Mutating a nanobody against an archaeal helix-turn-helix protein

The site on this archaeal HTH cro/C1-type domain-containing protein poses a mixed chemical problem. Its helices and loops present nonpolar side chains among charges and exposed backbone, so a binder must cover the greasy patches without stranding polar groups away from water. Every statement about structure or binding here rests on computation rather than experiment.

Target sequence: MISKKESYDYVAAKFIPIVRSKAAMVLFSEYGLTQQSISKMLGVSQAEVSKYLSGKGTKDEGIKISDRDIEAFAQSIVIKDEYNAQKIVCGICPKGASKSCHIMIK

Starting nanobody: QVQLQESGGGLVQAGGSLRLSCAASAAITRFLAVGWYRQAPGKERAAAAAAMKGGNTYAADSVKGRFTISRDNAKNTVYLQMNSLKPEDTAVYYCAAEVDVDSPSPYWGQGTQVTVSS

Structure prediction before any mutation:
């Protein structure tokens, strides 16, 4: 019953924003990066980063992502390992091996 | 402006161990990450292991459980302990430092050859 379009919409609208929000908090708190730097690293607007850091991020609608996985994603972003960053996201995506998860890094 | 000097490379038999060192000209506690990339013959340079500013470490899947990164902040030195070496680990190992996200590239060391014979 789940179409390819529904998986894409879910990943883009629900999952990816949660990953970005949690990663932004790690990059800010652990790495001491400015909101401007985080914006560049995550490929989102500075306004979006500000929203994430103020606690106005996306709601957690039953999506559980471990601190370990978010930490590993943030590490991959810092060292510019795009392949590993994408691999981590795809491994924790609620849609599993869905091809829709590969779009987050771009 | 950051200089990185590697040492400890060489020839070792499969199953053996080596320890690489990377001495930095600046406080490594300032870096976002400092660690090791490697380039095997005919392959692209790839991240192997790094010490991250937040206190955690990064390791590629191919080296997890075999390579351990550590640091001596007082000496501005990072170490890569390489155990259970395989011929596939043969590569030039480069120390690299990510200092600032706005820099166009990390700072690189000169590289040290590690050769693992069977």
């Amino acid at each position: 019953m789940i179409s390819k379009k529904e998986s894409y919409d879910y990943v883009a609208a629900k999952f990816i924003p949660i990953v970005r929000s949690k990663a932004a908090m790690v990059l800010f708190s652990e790495y001491g990066l400015t909101q401007q730097s985080i914006s560049k690293m995550l490929g989102v607007s500075q306004a979006e980063v500000s929203k994430y850091l103020s606690g106005k991020g996306t709601k957690d609608e039953g999506i559980k992502i471990s601190d370990r996985d978010i930490e590993a994603f943030a590490q991959s972003i810092v060292i510019k390992d795009e392949y590993n960053a994408q691999k981590i996201v795809c491994g924790i995506c609620p849609k599993g091996a869905s091809k829709s998860c590969h779009i987050m890094i771009k | 402006q950051v200089q990185l000097q590697e040492s400890g490379g060489g020839l070792v038999q499969a199953g053996g161990s080596l320890r690489l060192s990377c001495a930095a000209s600046a406080a490594i506690t300032r870096f976002l990450a400092v660690g090791w990339y490697r380039q095997a013959p005919g392959k692209e340079r790839a991240a192997a292991a790094a010490a991250m500013k937040g206190g955690n470490t990064y390791a590629a899947d191919s080296v997890k459980g075999r390579f351990t990164i550590s640091r001596d902040n007082a000496k501005n030195t990072v170490y890569l302990q390489m155990n259970s070496l395989k011929p596939e680990d043969t590569a030039v190992y480069y120390c690299a430092a990510e200092v600032d996200v706005d820099s166009p590239s990390p700072y690189w060391g000169q590289g040290t050859q590690v050769t693992v014979s069977s």

Numbering is sequential along each chain and follows no antibody scheme. Initially, binder M52 in CDR2 lies against target Y31, Q75, V78 and I79, while binder Y58 rests on target I79 and hydrogen bonds to target D81. All mutations are in the binder, and each mutant is compared with its parent, the best design so far.

The first mutant, G to R at position 54, Y to G at 58 and V to I at 101, is modelled as a far weaker binder. No reliable pose emerges. Glycine cannot reproduce the tyrosine's contacts with target I79 and D81, which may contribute.

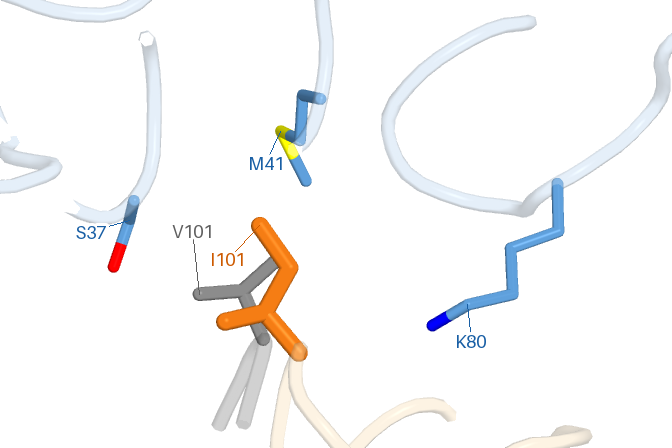
V to I at position 101 near target S37, M41 and K80, with the old side chain gray, the new orange and the target blue. These views use one predicted model apiece and draw its polar contacts as dashes; the text counts only contacts that most of the models share.

If Y to F at position 58, E to D at 98 and D to S at 102 are applied, predicted binding drops sharply. The pose is uncertain, but the mutations remove or shorten polar groups that engage target D81, K80 and K40, respectively.

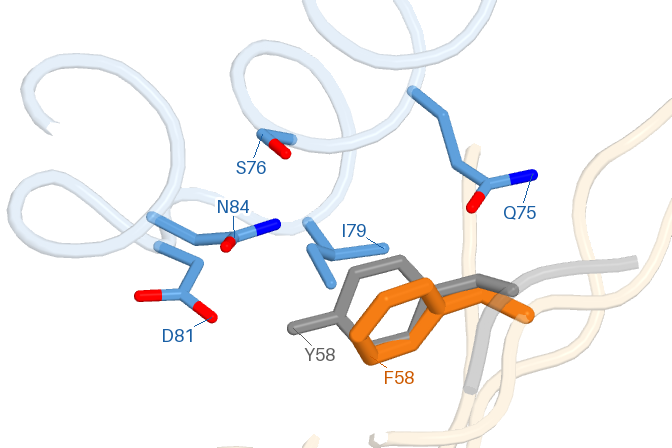
Y to F at position 58 near target I79 and D81.

With M to L at position 52, K to Y at 53 and Y to N at 58, predicted affinity is greatly diminished. The mutant cannot be placed reliably, perhaps because so much of the CDR2 surface covering target Y31 and I79 changes together.

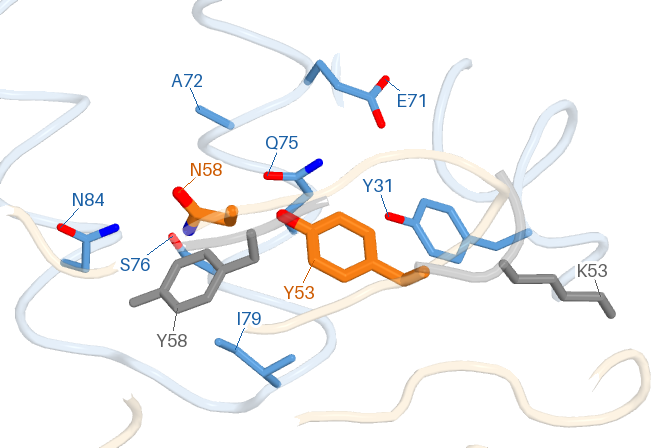
Y to N at position 58 and K to Y at 53, overlaid on the parent's pose near target Y31 and I79.

On changing L to I at position 32, N to G at 56 and E to L at 98, predicted binding improves, and this mutant becomes the parent. Binder residue 32 switches from target L33 to Y31, and binder Y58 and P104 gain packing on target D81 and M41, respectively. These gains apparently outweigh losing binder V101's original packing, a hydrogen bond to target E71 and salt bridges to target K40 and K80.

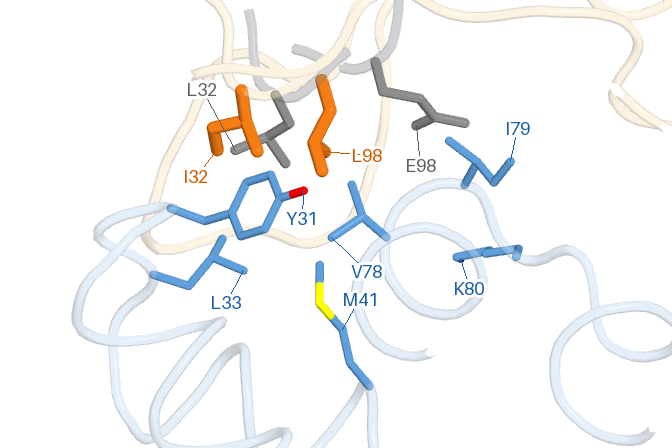
L to I at position 32 and E to L at 98 near target Y31, L33, M41 and K80.

Modelled with the target, the mutant with M to H at position 52, Y to I at 58 and D to N at 102 seems a much weaker binder. It has no dependable pose. Polar histidine may suit target V78 and I79 poorly, and isoleucine's side chain cannot hydrogen bond to target D81.

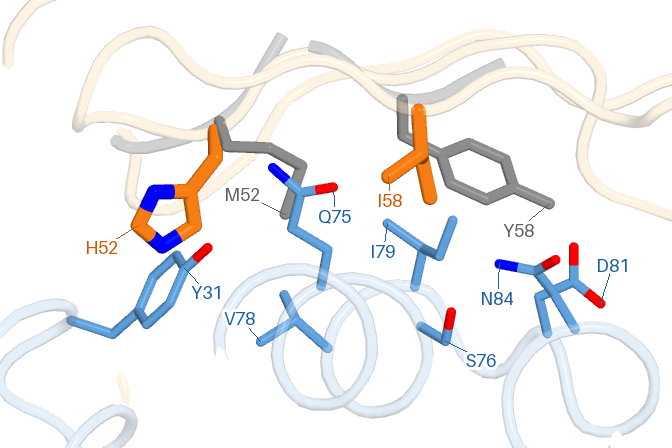
M to H at position 52 and Y to I at 58, overlaid on the parent's pose near target V78, I79 and D81.

If K to R at position 53 and Y to W at 58 are introduced, binding is expected to fall steeply. Charge and aromaticity are preserved, yet the pose is unresolved. The larger side chains may fit poorly against target Y31 and I79.

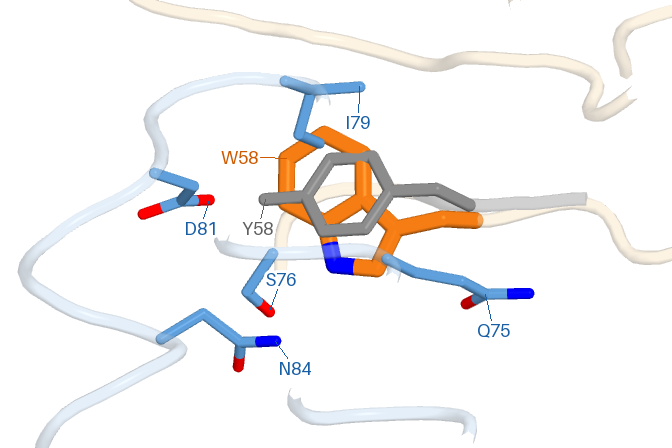
Y to W at position 58, overlaid on the parent's pose near target I79 and D81.

With I to W at position 32, A to H at 50 and Y to V at 58, computed affinity is far below the parent's. Binder W32 reaches target L33 and V78, and binder H50 meets target I79. However, the pose shifts, binder M52 leaves target Y31 and Q75, and residue 58 loses target I79 and D81, plausibly a greater cost.

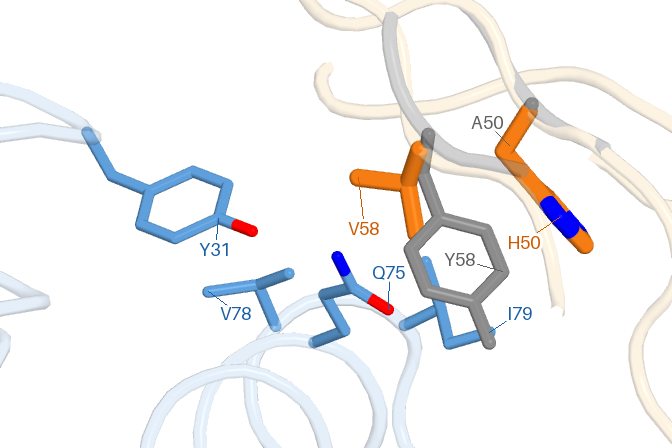
Y to V at position 58 and A to H at 50 near target Q75 and I79, with the parent overlaid on the new pose.

After Y to F at position 58, L to M at 98 and V to I at 101, predicted binding deteriorates severely. In a shifted pose, binder M98 lies against target I79 and K80 and the salt bridge to target K40 returns, but binder I32 and K53 leave target Y31. Binder F58 contacts target Q75 instead of I79 and D81, suggesting that the tyrosine hydroxyl helps position the ring.

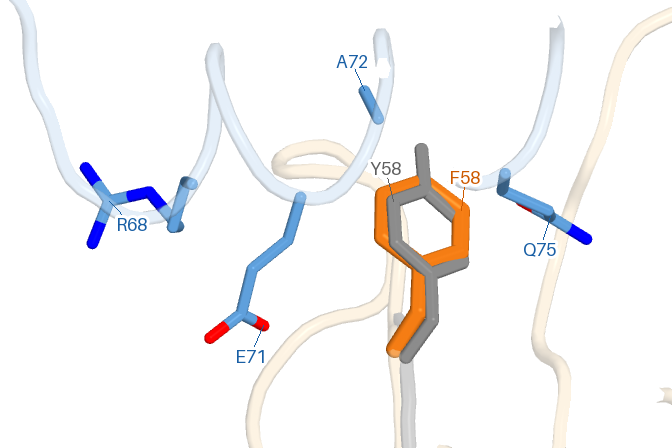
Y to F at position 58 near target A72 and Q75, with the parent overlaid on the new pose.

The mutant with Y to W at position 58, L to V at 98 and V to I at 101 is modelled as a far weaker binder. No credible pose is available to explain this, though the tyrosine that bonds to target D81 is again absent.

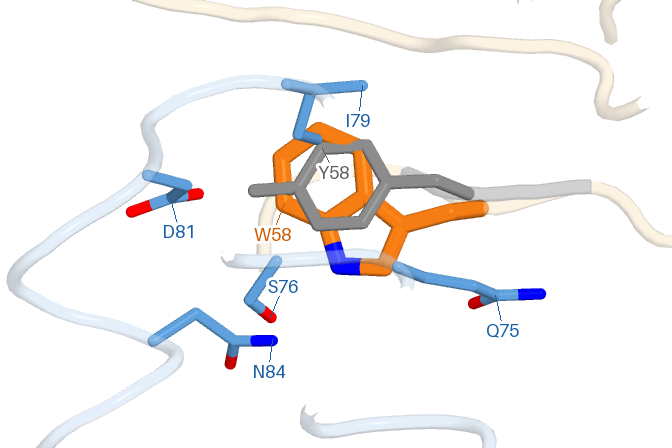
Y to W at position 58, overlaid on the parent's pose near target I79, D81 and N84.

If G to P at position 54 and P to V at 104 are applied, predicted binding goes up, and both carry forward. Proline settles against target E30 and Y31, where glycine has no stable contact, and may stiffen CDR2. Valine lies against target S37 and M41, and its backbone gains a hydrogen bond to target K80. Either mutation could account for the gain.

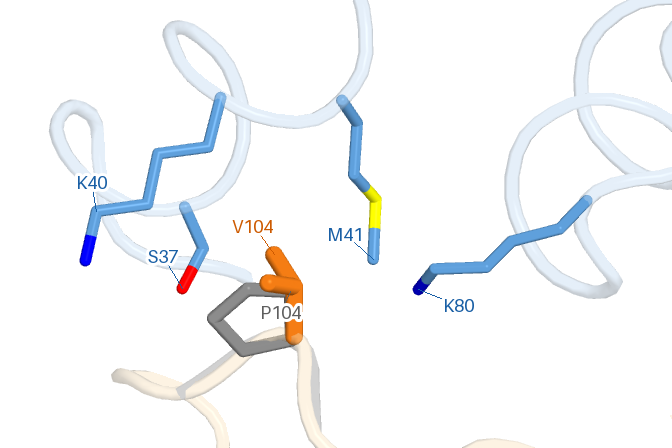
P to V at position 104 near target S37, K40, M41 and K80.

With P to Y at position 54 and G to A at 56, predicted affinity is greatly reduced. The pose is uncertain. Proline's fit against target E30 and Y31 is gone, and the loop may need a backbone shape that proline and glycine favor.

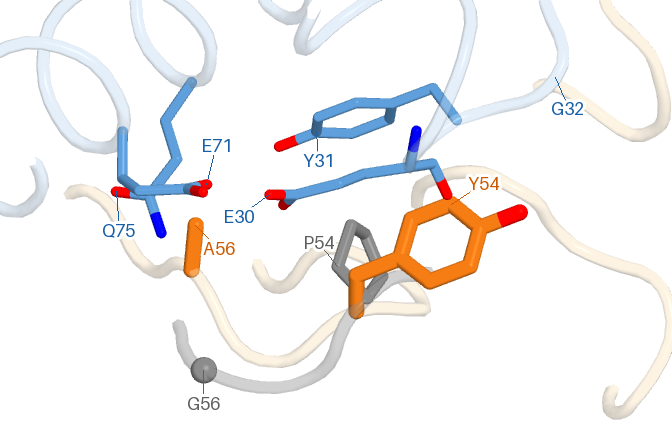
P to Y at position 54 and G to A at 56, overlaid on the parent's pose near target E30, Y31 and Q75.

Following K to M at position 53, L to V at 98 and S to L at 103, modelled binding worsens sharply. Methionine keeps lysine's contact with target Y31, while binder V104 loses target M41. These modest changes do not explain so large a decline.

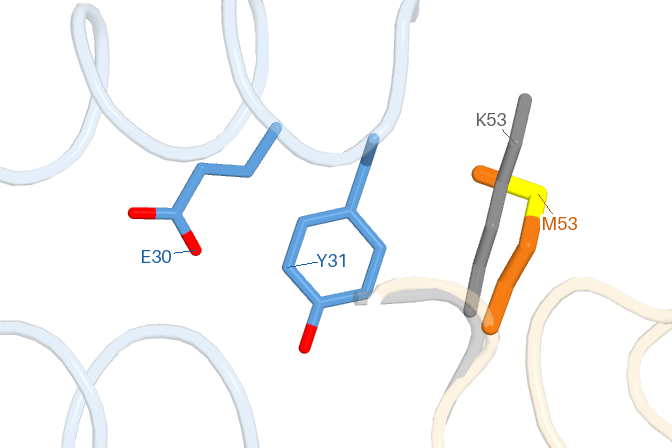
K to M at position 53 beside target E30 and Y31.

The mutant with M to F at position 52, V to S at 101 and S to Q at 105 is modelled as a stronger binder and becomes the parent. Phenylalanine meets the same target residues as methionine, Y31, Q75, V78 and I79, and its rigid ring may fill that largely nonpolar patch better. Binder S101 retains backbone hydrogen bonds to target T34 and S37, while binder Q105 only grazes target K80. The individual contributions cannot be separated.

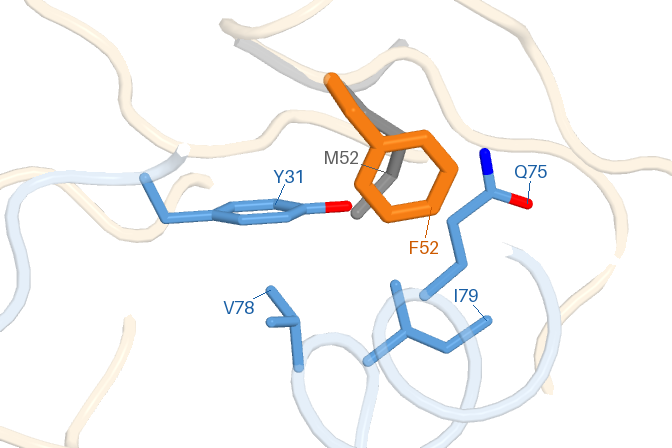
M to F at position 52 among target Y31, Q75, V78 and I79.

If I to V at position 32 and A to E at 50 are introduced, predicted binding falls steeply. The smaller valine loses target Y31, and glutamate brings a probably unwelcome charge near target I79. The pose shifts, breaking the contacts of binder Y37 and Y58 with target I79, and of binder F52 with target V78.

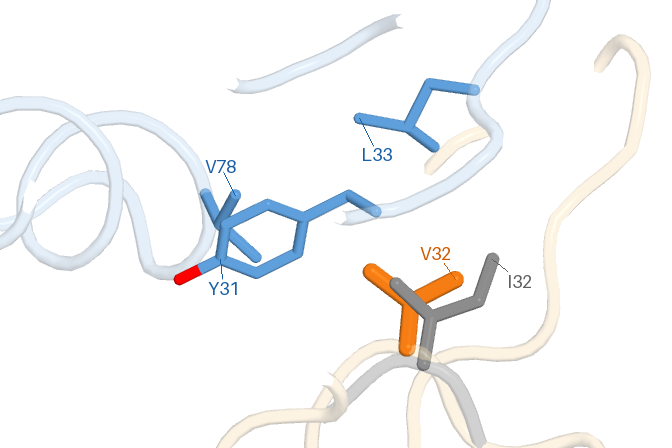
I to V at position 32 near target Y31, L33 and V78.

With G to N at position 56, S to T at 101 and D to S at 102, expected affinity is far lower. Binder T101 loses one of its predecessor's bonds to target T34, but binder N56 and S102 gain hydrogen bonds to target Y31 and S37, respectively. The contacts leave the large drop unexplained.

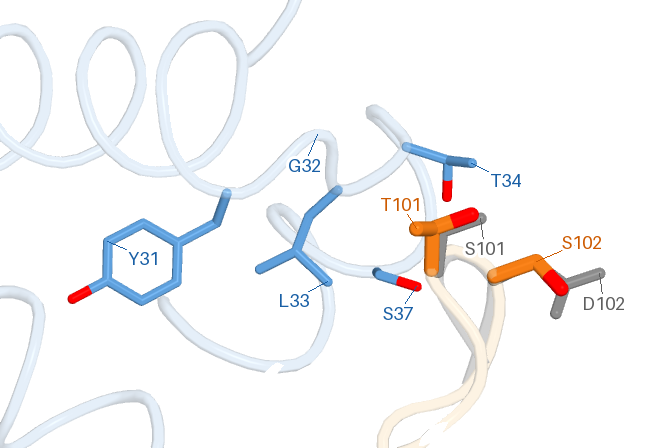
S to T at position 101 and D to S at 102 near target G32, T34 and S37.

After G to T at position 55, S to T at 101 and V to A at 104, predicted binding declines. The backbone of binder T55 bonds to target Q75, but alanine no longer reaches target S37 and binder I32 loses target L33. Reduced hydrogen bonding from binder T101 to target T34 may add to the cost.

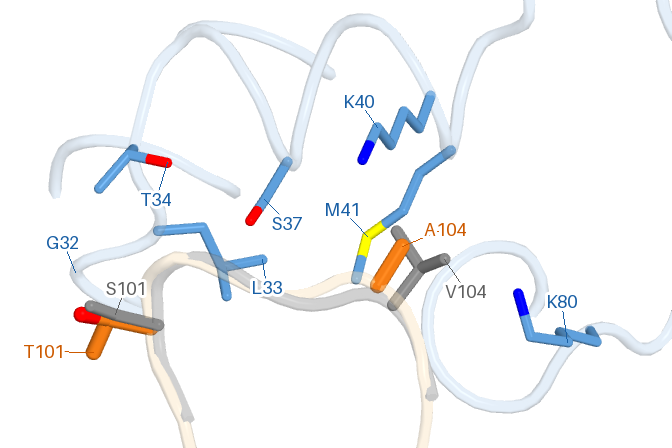
V to A at position 104 and S to T at 101 near target T34, S37 and M41.

The mutant with I to Y at position 32 and A to I at 33 is modelled as a much weaker binder. The larger side chains extend over target M41, V78 and I79, and binder D100 gains bonds to target T34. Their bulk may displace other anchors, since binder Y37 and S101 lose bonds to the backbone of target I79 and T34, and binder D61 loses its salt bridge to target K87.

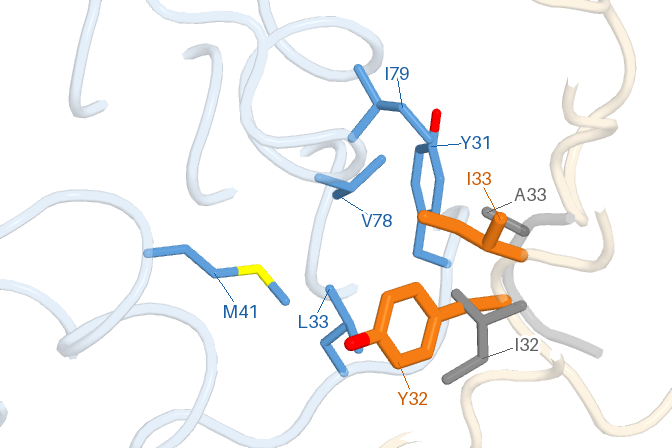
I to Y at position 32 and A to I at 33 near target Y31, M41, V78 and I79.

The best design therefore carries I32, F52, P54, G56, L98, S101, V104 and Q105, and is predicted to bind far better than the starting nanobody.

Final sequence: QVQLQESGGGLVQAGGSLRLSCAASAAITRFIAVGWYRQAPGKERAAAAAAFKPGGTYAADSVKGRFTISRDNAKNTVYLQMNSLKPEDTAVYYCAALVDSDSVQPYWGQGTQVTVSS

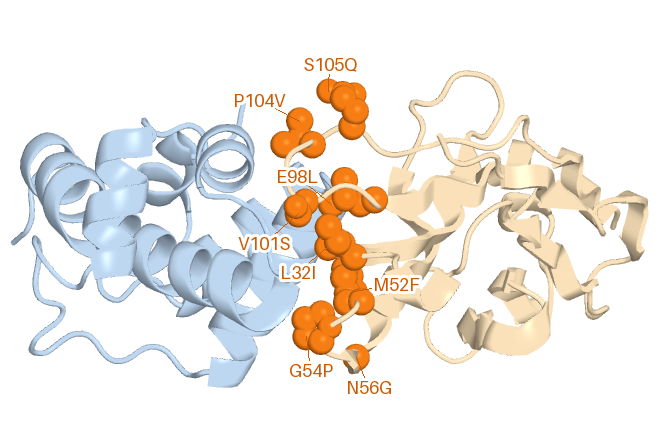
The final complex, with the target pale blue, the binder pale orange and the mutated side chains as orange spheres.

The predictions favor a closely fitted nonpolar core: medium-sized binder I32 against target Y31 and L33, aromatic binder F52 among target Y31, Q75, V78 and I79, and compact binder P54 against target E30 and Y31. They also favor binder Y58, which offers a ring to target I79 and a hydroxyl to target D81. Every mutant replacing it fares far worse, although none changes it alone.

Around this core, the favored design keeps binder Y37 bonded to the backbone of target I79 and acidic binder D61 paired with target K87. In CDR3, the backbone at small S101 and S103 engages the target's T34 and S37 region, while V104 covers target S37, K40 and M41 and bonds through its backbone to target K80. The original CDR3 salt bridges appear dispensable. With the caveat that mutations are only tested in combination, the predictions argue against replacing binder Y58 and against placing bulky aromatics at position 32, larger polar residues at 50 or threonine at 101.